# Edits to a minibinder against an Acinetobacter glycosyltransferase

The target is a glycosyltransferase from Acinetobacter, possibly one domain of the full protein. The binder is a minibinder of 84 residues.

Target sequence: MSRHSICLNMIVKNEANIIVDTLDNIRSYIDIDYVVICDTGSTDETISVIERYLAQHQLAGEVHEHTWVNFAHNRNLALAQCEGKADYVFIFDADDRFHGQFSLPEPLNEDVYELQFRSAERDFFYTRQLLFKNNGCLHWVGVLHECLVEKISL

Starting binder sequence: GEKIIDPQLDSYNGNGIIDAQGLEISSKEEYREFLKERIEFFKKKIENADEEDKEIFEYFLEYYETLLRLLDEGKLAKNFKVLQ

A model of the two together, with the target as the first chain:
């Protein structure tokens, strides 16, 4: 089976100091085919740093600006910008980091993959819905606890 | 410290670590049991938590309770996997 393409999808605000490190970290673990980053009101150089990074690394991508409302709303605005750009959407926040050993399964074939996070400070783990098919069937719900649901189920 | 406490805020102040651990979970019944285990885990964490930690654990308790409700309502995707 051919490899499925992946669109990185991120919402950001005032991350100019760390965003390059985050993008480098992601790309050391995952082959990203397209980048959609949606800025929610940065007042620093976040947007220009991201645009320079994309050009410098010859990465296909877009930077959009959206007014902040809440996580589900803004993730849905960001998700809409991924339409037609890749087979899967990968969510990653600007202050998240991959550590250690990780590889995506090959081939990708599930509708949604959850990834496991560990809080080093508080000694527990949790999971997040971070990688999913870019097929128009899913959207985010929940002001407090955004979750992916099937659109036809709503 | 890690600040992955409330993803509804303008800035995530967490230090999430993504790694692979244990079993893949890909059936609805296995996932339901996983969600129930996560709920019980966070309920226990809350019992001994100070106010700051309690807010963190209550967030994850509510998150997993929401996922369990959505699963039982048939609103989650049919084909999923928890990577470990």
């Amino acid at each position: 089976m051919s490899r499925h393409s992946i669109c990185l999808n991120m919402i950001v605000k005032n991350e100019a100091n760390i965003i390059v490190d985050t993008l480098d970290n992601i790309r050391s673990y995952i082959d990203i085919d397209y980048v959609v980053i949606c800025d929610t009101g940065s007042t620093d150089e976040t947007i220009s740093v991201i645009e320079r990074y994309l050009a410098q690394h010859q990465l296909a991508g877009e930077v959009h600006e959206h007014t902040w409302v809440n996580f589900a709303h803004n993730r849905n605005l960001a998700l809409a910008q991924c339409e037609g750009k890749a087979d899967y959407v990968f969510i990653f926040d600007a202050d998240d980091r991959f550590h250690g050993q990780f590889s995506l399964p090959e081939p990708l074939n599930e509708d949604v993959y959850e990834l496991q996070f560990r809080s080093a400070e508080r000694d527990f783990f949790y999971t997040r819905q971070l990688l999913f098919k870019n097929n128009g069937c899913l959207h985010w719900v929940g002001v407090l606890h955004e979750c992916l649901v099937e659109k036809i189920s709503l | 410290g890690e600040k992955i406490i409330d993803p509804q805020l303008d800035s995530y102040n967490g230090n999430g670590i993504i790694d692979a651990q244990g079993l893949e979970i890909s059936s609805k019944e296995e996932y339901r049991e996983f969600l129930k285990e996560r709920i019980e885990f966070f309920k226990k964490k809350i019992e001994n938590a100070d106010e700051e930690d309690k807010e963190i654990f209550e967030y994850f308790l509510e998150y997993y309770e929401t996922l369990l409700r959505l699963l039982d309502e048939g609103k989650l995707a049919k084909n999923f996997k928890v990577l470990q």

All structures and outcomes here are computed from predicted models; none has been tested by experiment.

The site combines exposed target strands with the loops around them. In the starting model, binder strand residues I17 and D19 pair with target R118 and Q116, and I18 packs among target F92, F98, L115 and F117. The binder's two helices cover target F124, F125 and C147, with acidic E52 and D53 facing target R122. Near the binder's C-terminus, residues 79 to 83 pair with target D111, V112 and E114.

## 1. Q8E and I17Y

This design edits a loop residue, Q8E, and a strand residue, I17Y. Together they are predicted to be neutral, and the working design stays as it is. Q8 packs on target F71, while E8 has no steady contact. Y17 keeps the packing on target H99 and the backbone pairing with R118, and also packs on R118. The lost and gained contacts may roughly offset each other.

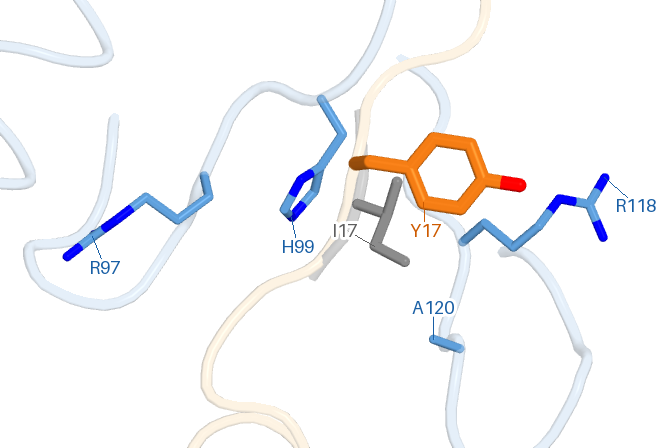
Close-up of I17Y, with the old side chain gray, the new one orange and target residues R97, H99, R118 and A120 blue. Only one of the repeated predictions is pictured each time, with dashes for its possible hydrogen bonds; a bond that most other predictions lack is treated as absent in the text.

## 2. I18V, F60Y, L67I and L76F

The edits are I18V in the strand, F60Y and L67I in the second helix, and L76F in a loop. The design is expected to be a much weaker binder and is not carried forward. I18 packs on target F92, F98, L115 and F117; V18 only grazes F102. Y60 and I67 keep their partners, and F76 gains packing on target Q129. The whole pose shifts, losing I17's backbone pairing and D19's salt bridge, both with target R118. The smaller valine may fill the greasy pocket less well, but four edits arrive together.

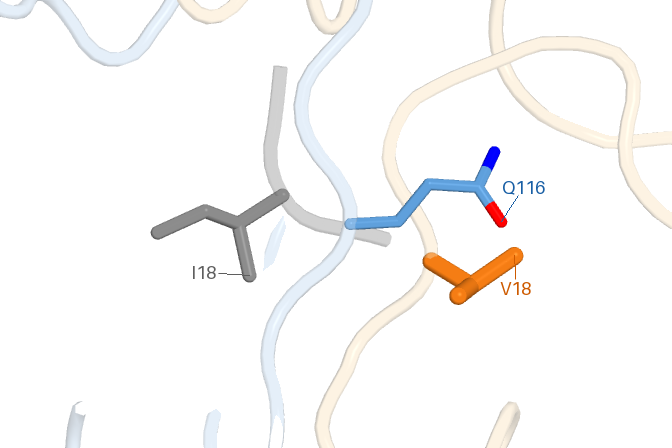
Close-up of I18V, with the old binder laid onto the new pose and target residue Q116 drawn.

## 3. L9H and G16V

Two loop residues change here, L9H and G16V. The pair is predicted to be beneficial and becomes the working design. L9 only brushes target F71, whereas H9 packs on it and hydrogen-bonds to target E146. V16, like the glycine before it, makes only light contacts, including with target F117 and R118. D19's salt bridge with R118 is lost, as is a backbone hydrogen bond from N79 to D111. Histidine, both aromatic and polar, plausibly suits a spot beside a phenylalanine and an acid.

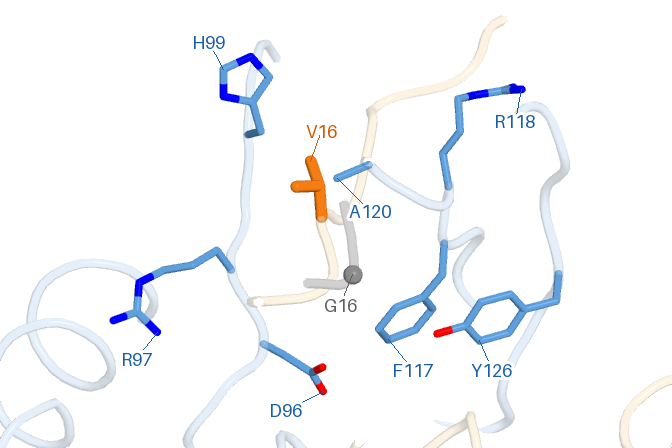
Close-up of G16V, with target residues including R97, F117, R118 and Y126.

## 4. D6E and Q8E

D6E and Q8E both fall in the binder's N-terminal loop. Predicted affinity is essentially unchanged, so the working design stands. E6 packs on target F71, which D6 barely reaches, perhaps because its side chain is longer. Q8, which now packs on target R128, gives way to an E8 with no steady contact, so one contact is gained and another lost.

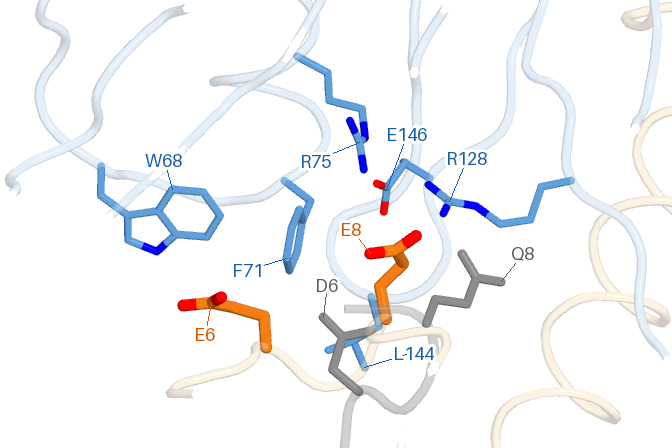
Close-up of D6E and Q8E, with the old binder laid onto the new pose and target residues including F71, R128 and E146.

## 5. N15H, L23S, F57Y and A77P

Three loop edits, N15H, L23S and A77P, join F57Y in the second helix. The result is a better predicted binder, and all four are carried forward. P77 packs on target V112, L138 and E150, where A77 makes only faint contact. Y57 still packs on target F124, H15 touches R97 and H99 lightly, and residue 23 has no steady contact either way. K81 gains a salt bridge with target E110, while L83 loses its packing on F102. Proline's larger nonpolar surface may help, though no edit is isolated.

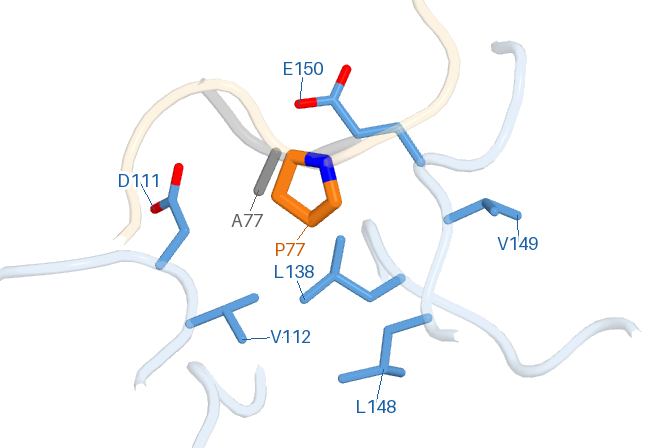
Close-up of A77P, with target residues including V112, L138 and E150.

## 6. L70R and K75R

L70R lies in the second helix and K75R in the loop after it. The pair is expected to reduce affinity and is dropped. L70 packs on target C147 and V149; R70 packs on V141 and C147 instead. R75 keeps its backbone pairing with target E150 but loses the packing on V149, and Y63 loses its contact with C147. A charged arginine is probably a poor replacement for leucine on this largely nonpolar patch.

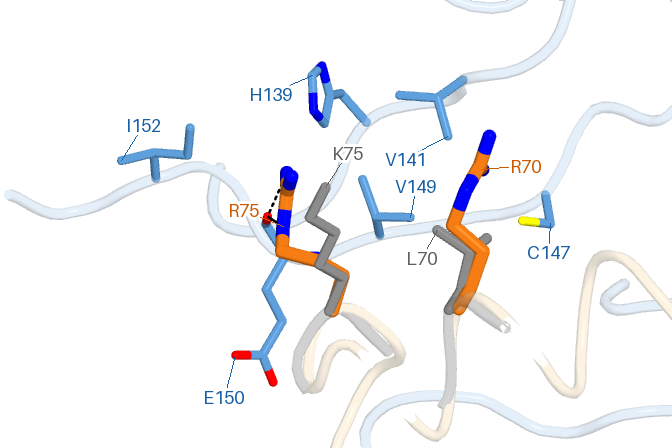
Close-up of L70R and K75R, with target residues including V141, C147, V149 and E150.

## 7. R38W and F60M

One edit falls in each helix: R38W in the first, F60M in the second. This design is a far poorer predicted binder, and the working design is kept. R38 packs on target F125 and its side chain hydrogen-bonds to that residue's backbone. W38 packs on F125 and Y126 without the hydrogen bond. M60 keeps target Y126 but loses F124. I17 gains backbone pairing with R97 and H99, so the contacts only partly explain so large a drop; a lost polar contact and a lost aromatic ring may both contribute.

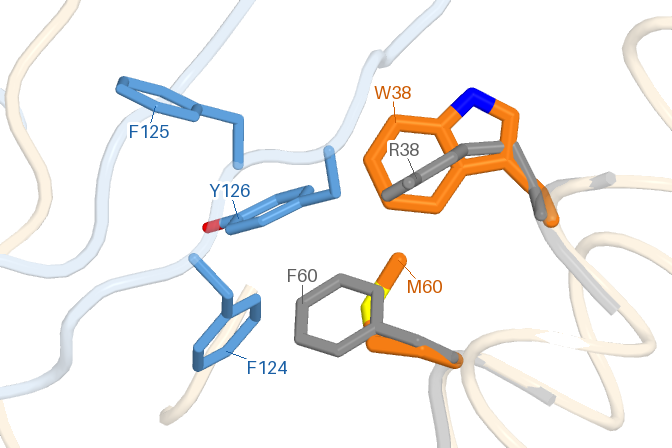
Close-up of R38W and F60M, with target residues F124, F125 and Y126.

## 8. G14D and V16Q

G14D and V16Q sit in the loop leading into the binder's first strand. Their combined effect is predicted to be neutral, and neither is kept. D14 packs on target A120, where G14 has no steady contact. Q16 packs on target H99 and pairs with R118 through its backbone. Elsewhere, E62 loses its hydrogen bond to target H145, which may cancel some of the gain.

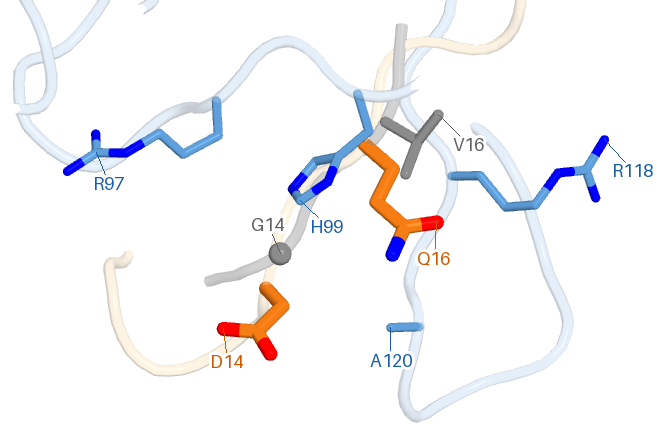
Close-up of G14D and V16Q, with target residues R97, H99, R118 and A120.

## 9. P7K and G14Y

The edits P7K and G14Y are both in loops. They are expected to enhance affinity, and both enter the working design. K7 lies near target R128, a like charge that offers no obvious benefit. Y14 lightly touches target D95, D96 and R97, where G14 has no steady contact. I18 also gains backbone pairing with target H99. These contacts do not clearly explain the improvement.

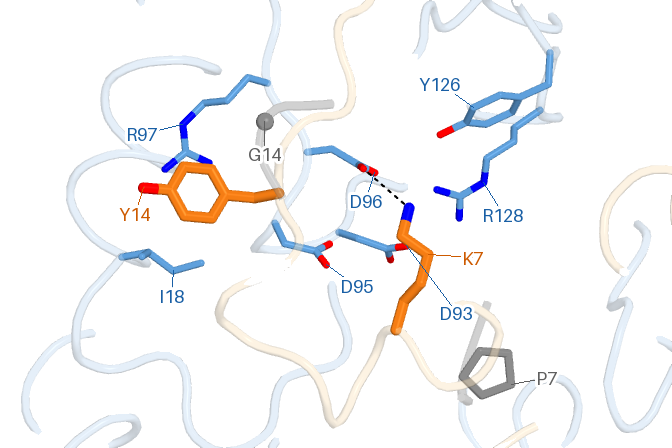
Close-up of P7K and G14Y, with the old binder laid onto the new pose and target residues including D95, D96, R97 and R128.

## 10. E52D, Y57S, F60Q and K75Y

E52D, Y57S and F60Q change the second helix, and K75Y the loop beyond it. Together they are predicted to be strongly deleterious, so the working design remains. D52 barely touches target R122, losing E52's salt bridge. S57 loses the packing on target F124, and Q60 loses it too, though it keeps Y126 and hydrogen-bonds to R128. Y75 retains its contacts with V149 and E150. Removing two aromatic rings from F124 is a likely cost, but the edits cannot be separated.

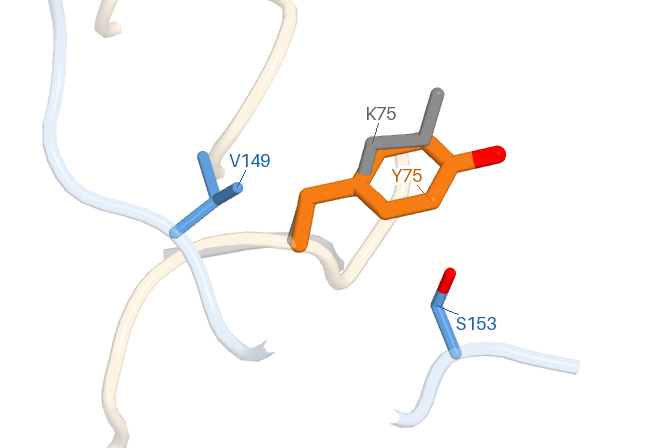
Close-up of K75Y, with target residues V149 and S153.

## 11. K75V and V82I

K75V is in a loop and V82I in the binder's C-terminal strand. The design is expected to be a much weaker binder and is rejected. Both residues keep their contacts: V75 with target V149 and E150, I82 with E114. The losses lie elsewhere: I18's backbone pairing with H99, L70's packing on V149 and Q84's hydrogen bond to Q116. Why such modest edits would cause them is not clear from the contacts.

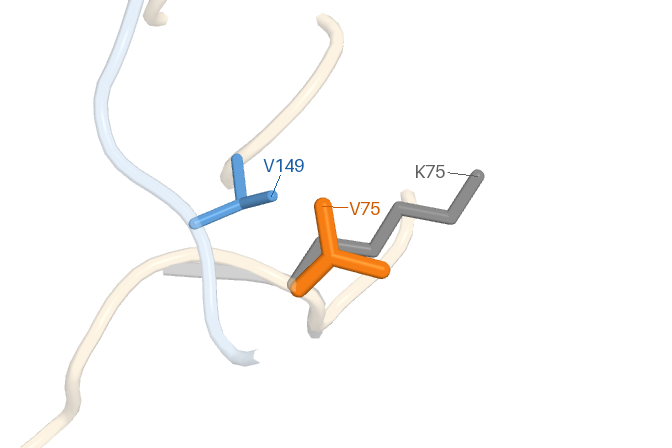
Close-up of K75V, with target residue V149.

## 12. Q8H and F80M

Q8H alters the N-terminal loop and F80M the C-terminal strand. The pair is predicted to be deleterious and goes no further. Q8, which packs on target I11 and F71 in the working design, becomes an H8 with no steady contact. F80 packs on target V112 and its backbone hydrogen-bonds to E110; M80 barely touches either. Backbone pairing from V16 to R97 and from I18 to H99 also disappears. Losing the aromatic ring at position 80 may weaken this edge.

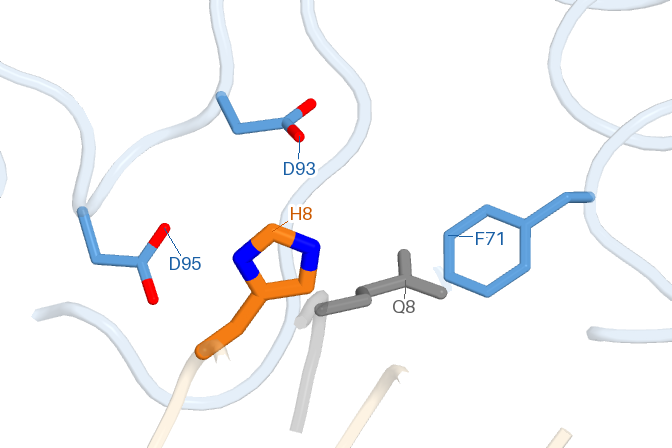
Close-up of Q8H, with the old binder laid onto the new pose and target residues F71, D93 and D95.

## 13. V16L and F60R

V16L changes a loop and F60R the second helix. This is a poorer predicted binder, and the working design holds. V16 packs on target F117 and Y126 and pairs with R97 through its backbone; L16 makes only faint contacts. R60 hydrogen-bonds to Y126 and still packs on it, but loses F124. K81's salt bridge with E110 is lost as well. A charged side chain probably replaces phenylalanine poorly beside F124.

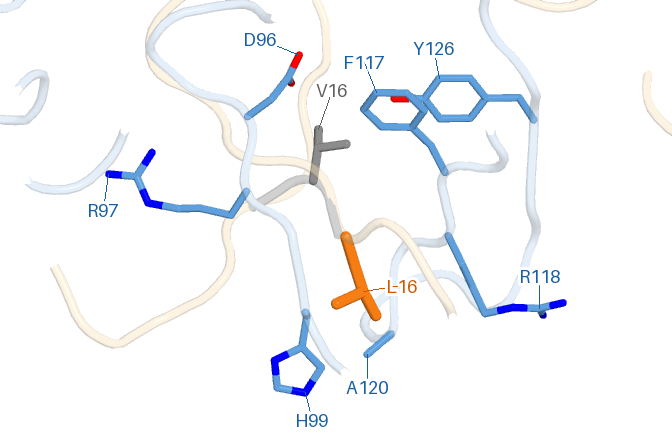
Close-up of V16L, with target residues including R97, F117 and Y126.

## 14. F42L and Y63R

F42L is in the first helix and Y63R in the second. Affinity is expected to fall, and both edits are discarded. F42 packs on target F124, whereas L42 has no steady contact. R63 keeps its packing on target H145 and its side chain hydrogen-bonds to the backbone of T127, but it loses C147. The missing aromatic ring at position 42 is a plausible cost that the new hydrogen bond does not offset.

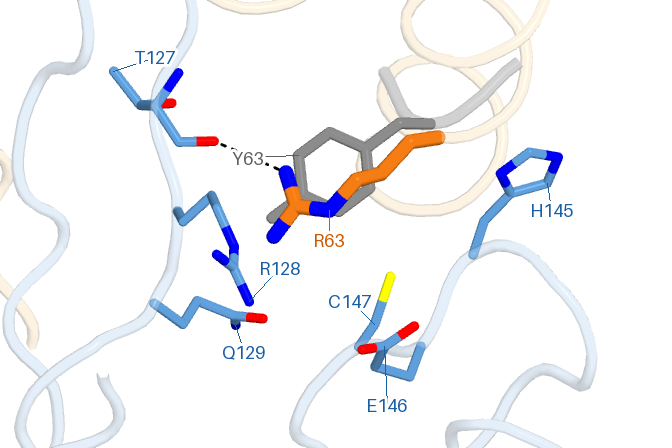
Close-up of Y63R, with target residues including T127, H145 and C147.

## 15. F41L and Y57F

F41L and Y57F fall in the first and second helices. The combination is predicted to be deleterious and is not adopted. F41 packs on target F124, but L41 has no steady contact; F57 packs there just as Y57 does. Contacts from I18 to F98 and H99, and from F34 to F125, are also lost. Leucine's lack of an aromatic ring may matter here.

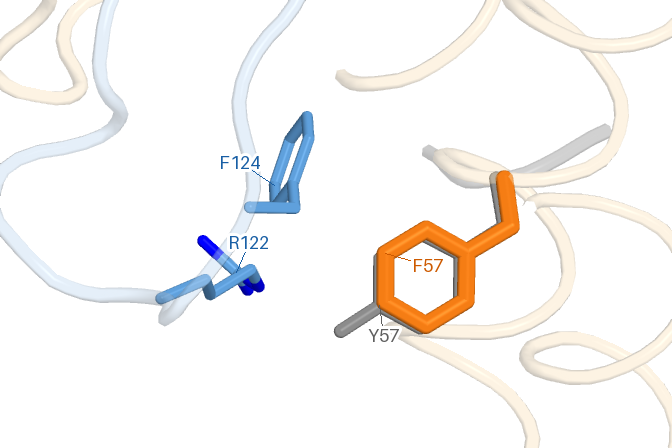
Close-up of Y57F, with target residues R122 and F124.

## 16. Q8N and N79R

Q8N and N79R lie in loops near opposite ends of the binder. The design is expected to be a weaker binder, leaving the working design in place. N8 loses Q8's packing on target I11 and F71. R79 keeps the backbone pairing with D111 and V112, and its side chain hydrogen-bonds to the backbone of N109, but it sits near K133. That like charge is a plausible penalty. Backbone contacts from I18 to H99 and from F80 to E110 vanish too.

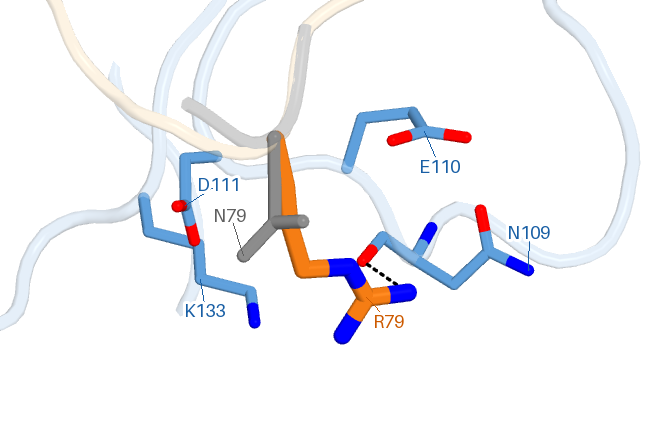
Close-up of N79R, with target residues N109, E110, D111 and K133.

## The best design and what the target wants

The best design is the one formed by P7K and G14Y on top of the earlier accepted edits. It is expected to be a much stronger binder than the start.

Final binder sequence: GEKIIDKQHDSYNYHVIIDAQGSEISSKEEYREFLKERIEFFKKKIENADEEDKEIYEYFLEYYETLLRLLDEGKLPKNFKVLQ

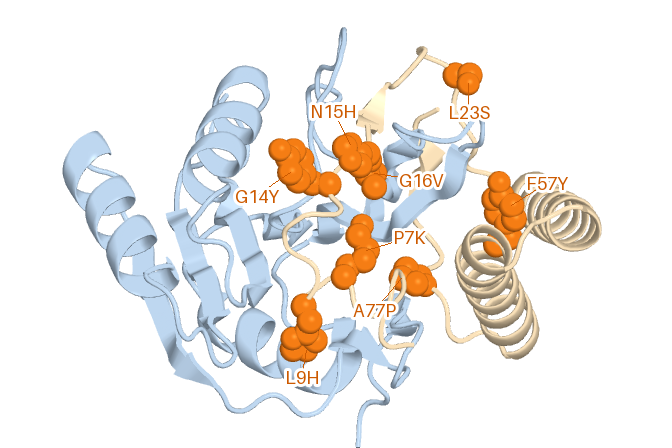
The whole final complex, with the target pale blue, the binder pale orange and side chains that differ from the start shown as orange spheres.

The predictions favor an aromatic cluster around target F124, built from binder F41, F42, Y57 and F60. Every design that changes F60 does worse, whether to tyrosine, methionine, glutamine or arginine, though always alongside other edits. At 57, both phenylalanine and tyrosine keep the contact, while serine loses it.

Isoleucine at 18 suits the greasy pocket formed by target F92, F98 and F117, and valine at 16 sits well beside F117 and Y126. Leucine at 70 fits C147 and V149 better than arginine appears to. R38 is worth keeping for its hydrogen bond to the backbone of F125, as are acids at 52 and 53 facing R122.

At the C-terminal edge, P77, N79 and F80 support backbone pairing along D111, V112 and E114, and K81 can meet E110. K75 is best left alone: arginine, tyrosine and valine all appear in poorer designs, for reasons the contacts leave unclear. Position 8 tolerates glutamate, while histidine and asparagine appear only in weaker combinations.

What to avoid, then, is trimming aromatic rings near F124, placing arginine on the C147 and V149 patch, and adding positive charge near K133. Because every design combines edits, each lesson remains a computed tendency, not a proven rule.